# A nanobody against a phage gp6-like head-tail connector protein

The nanobody covers a largely helical surface of the phage gp6-like head-tail connector protein, together with the start of that target's chain. Acidic side chains lie among nonpolar patches across this face.

Target sequence: MVVTLKEAKQYLRVDSSDEDESIVQFMCTAECLILDVSRRSAEELEAYEDIVRTAELYAIAYLYEHREEANHRAMTETLKYLLFSVRKEAF

Starting binder: ELQLVESGGGLVQAGGSLTVSCAASGRDFGLLSLAWSRQAPGKERELVAGINSRGKDYYADTVKGRFTISRDNAKNTLYLQMNSLKPEDTAMYYCAAGVSLGPLREPLYDWWGQGTQVTVSG

In silico complex, binder last:
């Protein structure tokens, strides 16, 4: 995890604290998805900070705009693309 | 708004023990990574111990084996048990919170308390 709540809010252009709990939940969801897609631990991902930051902000913004949708398949496919170079191969 | 309030600081003799606490209000701790940081007079602030939302803990080398971090999510409270205290442990102790499943470096914490003073006399 490399994105703070302050950074997420700046990226989303949110100025108030009214949605902080929702944005925190989106940040946690984004981290879990990045771990799943990359097949790496949080410790391993420290070496890929710039790419992880990009993927994390993308996922947070996607969830923020599509919070009521049941299926986020487009987001998952984009995360696979963003994390291609860091993804651990399964055998 | 999340607010963090430290307590339990005080004067203790070298070799003694002390527990400091951090109470959260306004928001639940449950999804947050938590930490204790300290700043001694004339020194930079340093991370002492951290604990993530899944209970994994981390310690600075200077306190390993002497300090224990713990959290009680039902009480929205973070603890630091400090044993075998040394004069070098004298500092203002700050509670910090951020969002992460892994260890957080100090710049990644979004919420900070006001601090509680711990003074260890020889």
């Amino acid at each position: 995890m490399v994105v703070t709540l302050k950074e997420a809010k700046q990226y989303l252009r949110v100025d108030s604290s009214d949605e902080d709990e929702s944005i925190v939940q989106f940040m946690c969801t984004a981290e879990c998805l990045i771990l799943d897609v990359s097949r790496r631990s949080a410790e391993e991902l420290e070496a890929y900070e710039d790419i992880v930051r990009t993927a994390e902000l993308y996922a947070i913004a996607y969830l923020y705009e599509h919070r009521e949708e049941a299926n986020h398949r487009a987001m998952t496919e984009t995360l696979k693309y963003l994390l291609f170079s860091v993804r651990k191969e399964a055998f | 708004e999340l607010q963090l309030v430290e307590s339990g600081g005080g004067l203790v003799q070298a070799g003694g023990s002390l527990t400091v606490s951090c109470a959260a209000s306004g928001r639940d701790f449950g999804l947050l990574s938590l930490a204790w940081s300290r700043q001694a007079p004339g020194k930079e602030r340093e991370l002492v111990a951290g604990i993530n939302s899944r209970g994994k803990d981390y310690y600075a080398d200077t306190v390993k084996g002497r300090f224990t971090i713990s959290r009680d999510n039902a009480k929205n409270t973070l603890y630091l048990q400090m044993n075998s205290l040394k004069p070098e442990d004298t500092a203002m102790y700050y509670c910090a919170a951020g969002v992460s499943l892994g260890p957080l470096r100090e710049p990644l914490y979004d919420w900070w308390g006001q601090g509680t003073q711990v003074t260890v006399s020889g």

All structures and outcomes here are computed, so each verdict comes from a prediction and none from an experiment. Each design is one edit away from the incumbent, the best design so far. Numbering is sequential along each chain, and CDR1 to CDR3 are the nanobody's binding loops.

## 1. Aspartate 110 to leucine

Claim: this variant and the starting incumbent are predicted to bind about equally. True or false?

Result: False; predicted binding is far worse. In CDR3, Asp110 rests against target Thr4 and Leu5 and hydrogen-bonds to the backbone of Leu5 and Lys6. Leucine cannot make those bonds, which may be why the variant has no reliable placement.

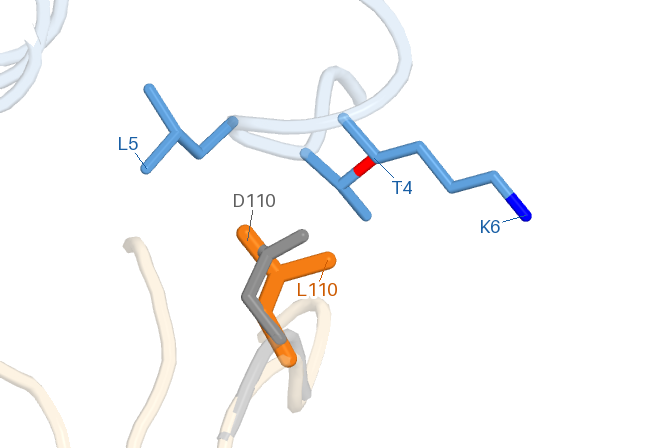
Aspartate 110 (gray) to leucine (orange), laid onto the earlier pose, with target Thr4, Leu5 and Lys6 in blue. Each close-up shows one of several predicted models, with close polar atoms joined by dashes; the text goes by what most predictions agree on, which may be fewer bonds.

## 2. Aspartate 110 to isoleucine

If we swap in isoleucine, does the predicted hold change?

Result: Yes, much of the predicted hold is lost. Isoleucine branches differently from leucine but likewise offers the target backbone no polar group, and the binder's position is again uncertain.

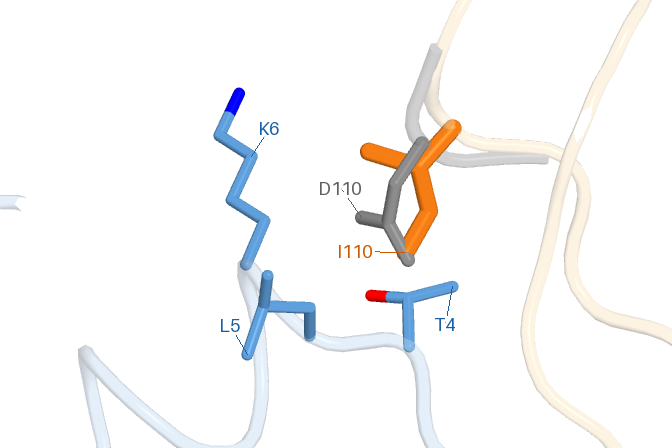
Aspartate 110 to isoleucine, laid onto the earlier pose beside target Thr4, Leu5 and Lys6.

## 3. Aspartate 110 to threonine

Is the threonine variant expected to bind more tightly than the incumbent?

Result: No; modelled binding is far weaker. Even with a hydroxyl available, no dependable pose emerges. The target backbone here probably needs aspartate's carboxylate, a group well suited to the exposed amides at the start of a helix.

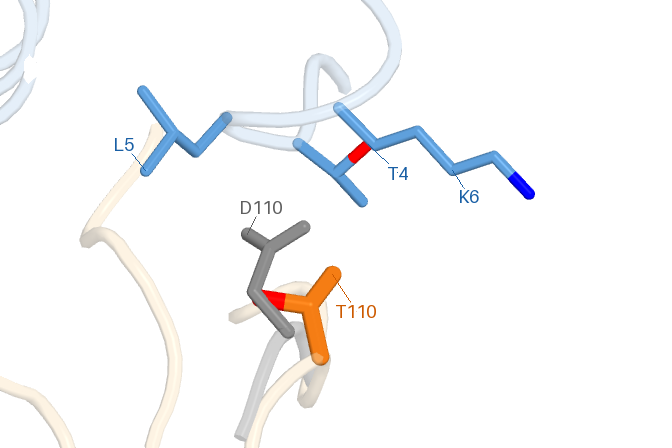
Aspartate 110 to threonine, laid onto the earlier pose beside target Thr4, Leu5 and Lys6.

## 4. Tryptophan 111 to tyrosine

True or false: this edit would cost some predicted binding.

Result: True, and the predicted loss is large. Trp111 in CDR3 lies against target Leu5, whereas the tyrosine variant cannot be placed reliably. A smaller ring may cover that nonpolar side chain too poorly.

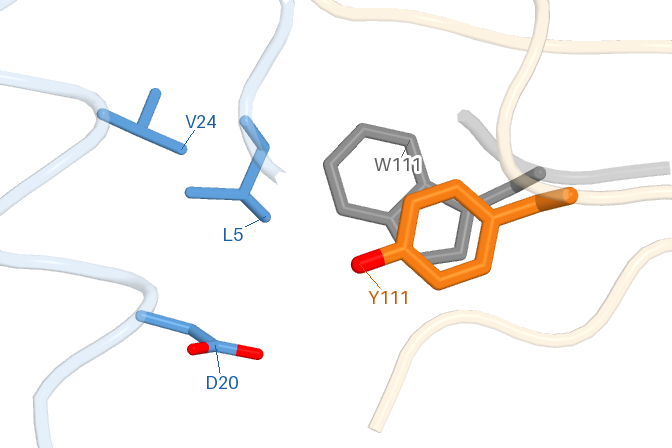
Tryptophan 111 to tyrosine, with target Leu5, Asp20 and Val24.

## 5. Arginine 27 to aspartate

Claim: this variant matches the incumbent in predicted binding. True or false?

Result: False; it is predicted to bind far worse. Arg27 in CDR1 only grazes target Ser17, Asp20 and Glu21, so direct contacts hardly explain the variant's uncertain pose. Losing a positive charge near two acids, and adding a negative one, is a plausible cause.

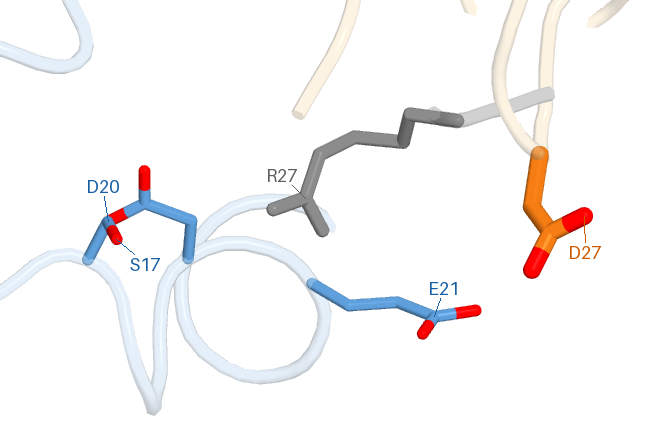
Arginine 27 to aspartate, with target Ser17, Asp20 and Glu21.

## 6. Glycine 102 to leucine

With leucine swapped in, does the modelled binder hold on any differently?

Result: Yes, it is predicted to hold on better and becomes the incumbent. Gly102 in CDR3 scarcely reaches target Glu31 and Ala42. Leucine settles against target Met1, Ala42 and Glu46, probably filling space that glycine leaves empty. Binder Tyr58 also gains a hydrogen bond to target Glu43.

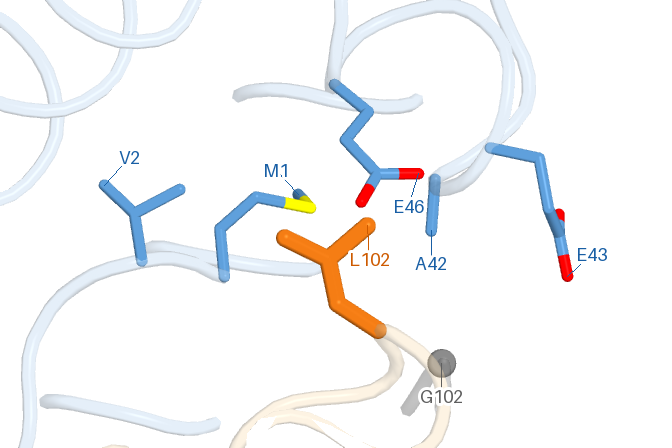
Glycine 102 to leucine, with target Met1, Val2, Ala42, Glu43 and Glu46.

## 7. Arginine 27 to tyrosine

Does tyrosine give tighter predicted binding than the new incumbent has?

Result: No; computed binding is far weaker. In this incumbent, Arg27 leans on target Glu21 and forms a salt bridge with it. The neutral tyrosine yields no trustworthy pose, again suggesting that positive charge matters here.

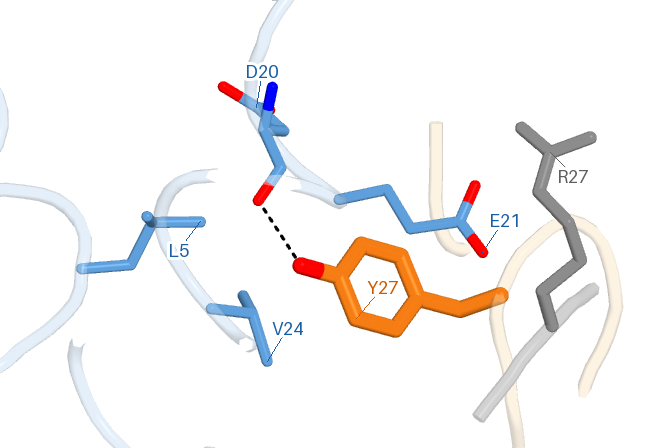
Arginine 27 to tyrosine, with target Leu5, Asp20, Glu21 and Val24.

## 8. Valine 99 to arginine

True or false: arginine here would weaken predicted binding.

Result: True, modelled binding falls sharply. Val99 in CDR3 sits on a nonpolar patch of target Val24, Met27 and Cys28. Arginine is probably too long and too polar for it, and the variant finds no convincing position.

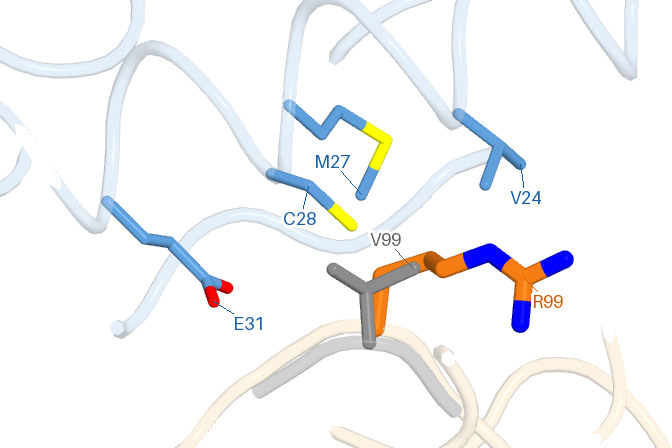
Valine 99 to arginine, with target Val24, Met27, Cys28 and Glu31.

## 9. Aspartate 28 to threonine

Claim: this variant and the incumbent have about the same computed affinity. True or false?

Result: False; the variant is predicted to bind far better and becomes the incumbent. Asp28 in CDR1 holds a negative charge close to target Glu21. Threonine likely relieves that repulsion, and it fits against target Glu21 and Val24. Elsewhere, binder Leu31 meets target Val24 and binder Arg105 gains a salt bridge to target Glu46, while binder Tyr58 stops packing against target Glu43.

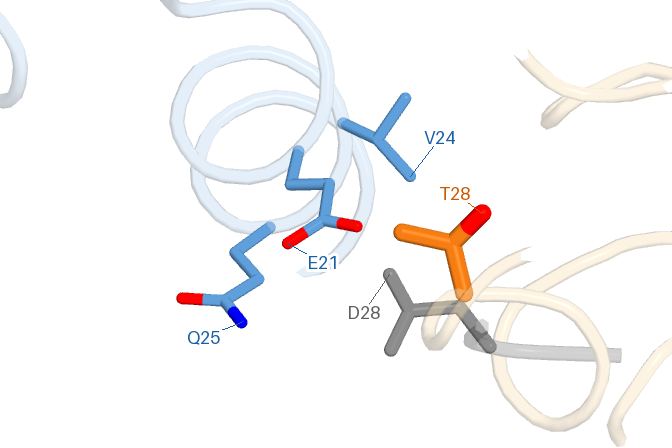
Aspartate 28 to threonine, with target Glu21, Val24 and Gln25.

## 10. Leucine 104 to histidine

If histidine goes in, does the predicted grip change?

Result: Yes, the predicted grip improves, and this design takes over as incumbent. Leu104 in CDR3 has no consistent target partner, whereas histidine hydrogen-bonds to target Glu46. A donor beside that acid plausibly explains the gain. Binder Leu102 also picks up target Glu43, although binder Tyr58 loses its hydrogen bond to that residue and binder Val99 loses touch with target Cys28.

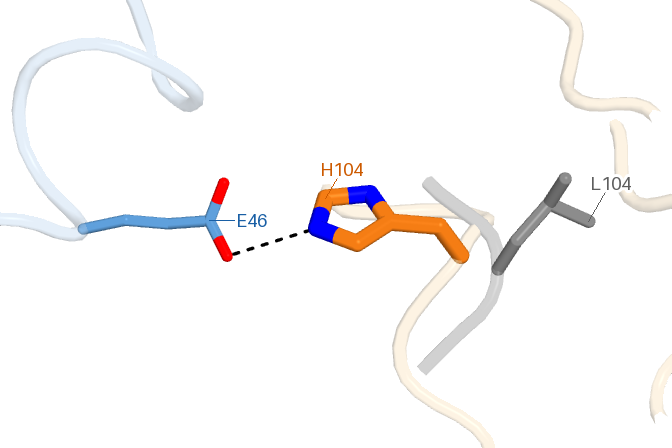
Leucine 104 to histidine, with target Glu46.

## 11. Leucine 101 to histidine

Is this variant predicted to bind more tightly than the incumbent?

Result: No; expected binding is far weaker. Leu101 in CDR3 lies against target Glu31 and hydrogen-bonds to it through its own backbone. Histidine also touches and hydrogen-bonds to Glu31, while binder Arg27 loses its packing against target Glu21. These modest changes do not explain so large a drop.

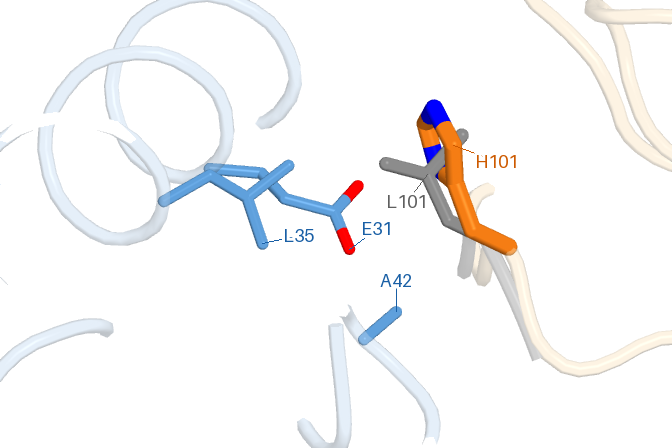
Leucine 101 to histidine, with target Glu31, Leu35 and Ala42.

## 12. Proline 107 to leucine

True or false: this edit would sacrifice some modelled binding.

Result: False; predicted binding is about the same, and the incumbent stays. Both proline and leucine merely brush target Thr4, so this CDR3 side chain seems to contribute little.

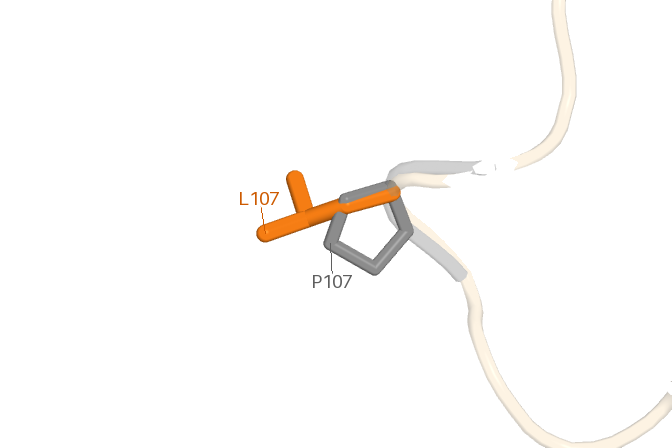
Proline 107 to leucine, with no target residue close enough to draw.

## 13. Proline 107 to asparagine

Claim: the asparagine variant and the incumbent should bind about equally in the model. True or false?

Result: True, they are predicted to be about equal, and proline is kept. Asparagine has the same faint contact with target Thr4. Tolerance of both polar and nonpolar replacements fits a position at the rim of the interface.

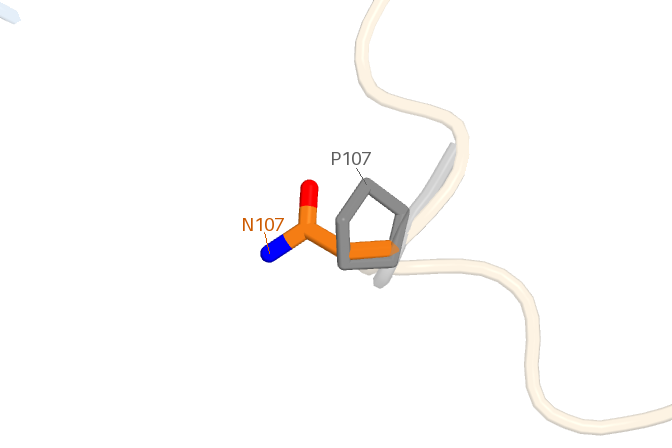
Proline 107 to asparagine, with no target residue near enough to show.

## 14. Lysine 56 to arginine

If we swap in arginine, is the binder expected to hold on differently?

Result: Not really; the predicted hold is much as before, and lysine stays. Either side chain reaches from CDR2 to form a salt bridge with target Glu43, suggesting that charge matters more than exact shape.

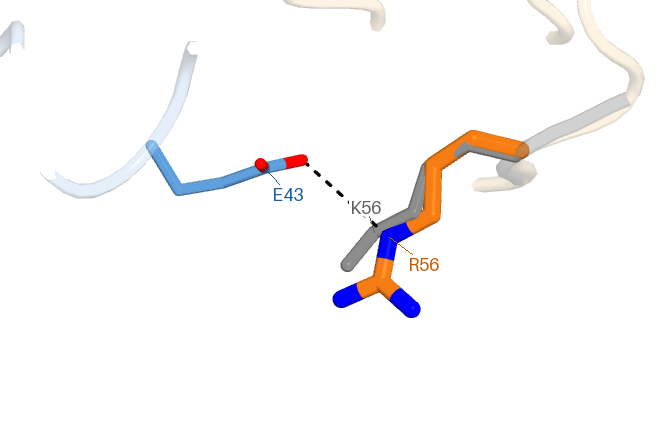
Lysine 56 to arginine, with target Glu43.

## 15. Leucine 102 to phenylalanine

Does phenylalanine tighten computed binding relative to the incumbent?

Result: No; predicted binding is weaker. Leu102 contacts target Ala42, Glu43 and Glu46, and phenylalanine trades Glu43 for Met1 and Val2. Next door, binder Leu101 gains contact with target Ala42 but loses its backbone hydrogen bond to target Glu31. The bulky ring may nudge the loop out of position.

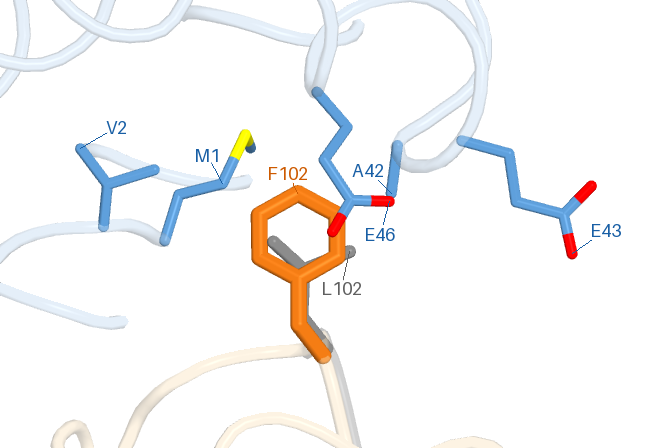
Leucine 102 to phenylalanine, with target Met1, Val2, Ala42, Glu43 and Glu46.

## 16. Leucine 102 to threonine

True or false: threonine would cost some predicted binding.

Result: True, modelled binding declines. Threonine still touches target Ala42 and Glu46 but misses Glu43, and binder Arg105 loses its salt bridge to Glu46. Taken with glycine and phenylalanine, this suggests a space best filled by a medium-sized nonpolar side chain.

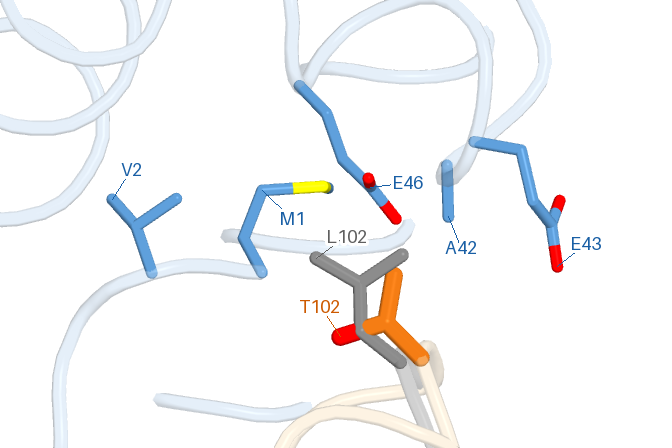
Leucine 102 to threonine, with target Met1, Val2, Ala42, Glu43 and Glu46.

## 17. Serine 100 to arginine

Claim: this edit leaves predicted binding about level with the incumbent's. True or false?

Result: False; predicted binding is far worse. Ser100 in CDR3 nestles against target Met1 and hydrogen-bonds to its backbone. With arginine the complex has no reliable arrangement, perhaps because a long side chain cannot fit so close to the target's chain.

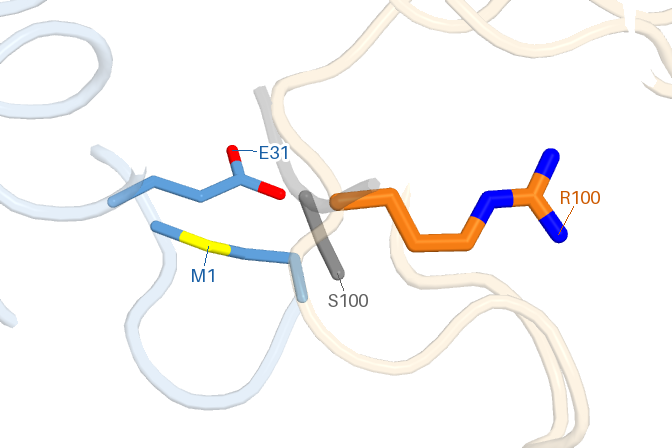
Serine 100 to arginine, with target Met1 and Glu31.

## 18. Leucine 101 to tryptophan

With tryptophan swapped in, does the modelled hold differ?

Result: Yes, the predicted hold is far weaker. Tryptophan spreads across target Glu31, Cys32 and Leu35 but lacks leucine's backbone hydrogen bond to Glu31. Histidine also fares badly despite hydrogen-bonding to that residue, so a poor fit for rings may be the shared problem.

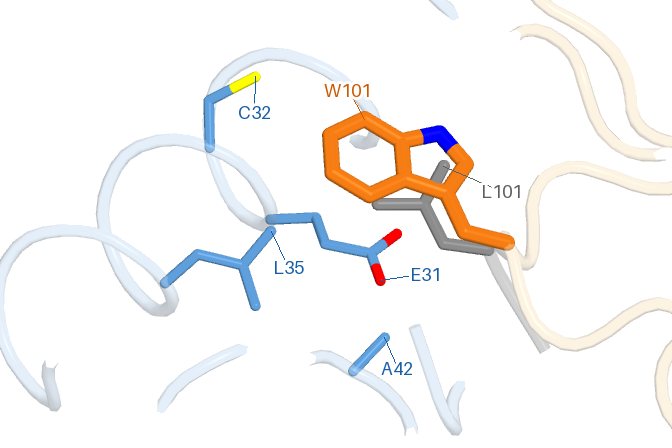
Leucine 101 to tryptophan, with target Glu31, Cys32, Leu35 and Ala42.

## What this target wants from a binder

The best design carries glycine 102 to leucine, aspartate 28 to threonine and leucine 104 to histidine. It is predicted to bind far better than the start, with a confidently modelled interface.

Best design: ELQLVESGGGLVQAGGSLTVSCAASGRTFGLLSLAWSRQAPGKERELVAGINSRGKDYYADTVKGRFTISRDNAKNTLYLQMNSLKPEDTAMYYCAAGVSLLPHREPLYDWWGQGTQVTVSG

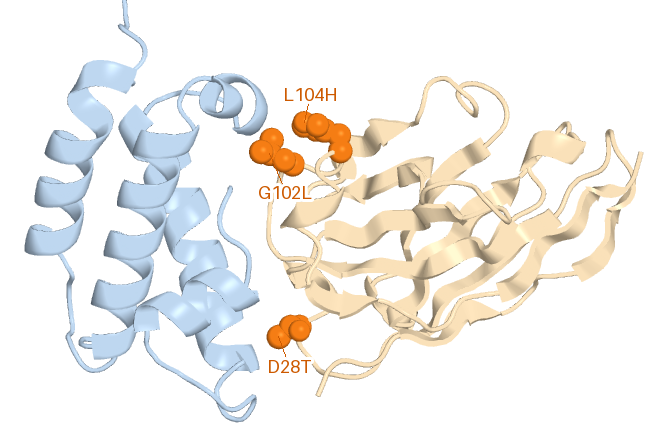
The whole final complex, with the target pale blue, the binder pale orange and side chains that differ from the start as orange spheres.

The predictions favor a closely fitted CDR3. Binder Asp110 and the small Ser100 hydrogen-bond to backbone near the start of the target's chain. Binder Trp111 covers target Leu5, and the compact binder Val99 covers target Val24 and Met27. Leucine is preferred at binder positions 101, against target Glu31, and 102, against target Ala42.

Around the target's acids, they favor positive or neutral polar partners. Binder Arg27 and Thr28 face target Glu21, and lysine or arginine at binder position 56 pairs with target Glu43. Binder His104 and Arg105 engage target Glu46, with the arginine also reaching target Glu49. Binder position 107 tolerates both replacements tried.

In the binder, the predictions argue against acids at 27 or 28, losing the positive charge at 27 or the carboxylate at 110, a smaller ring at 111, arginine at 99 or 100, and rings at 101 or 102, even when a larger side chain touches more of the target.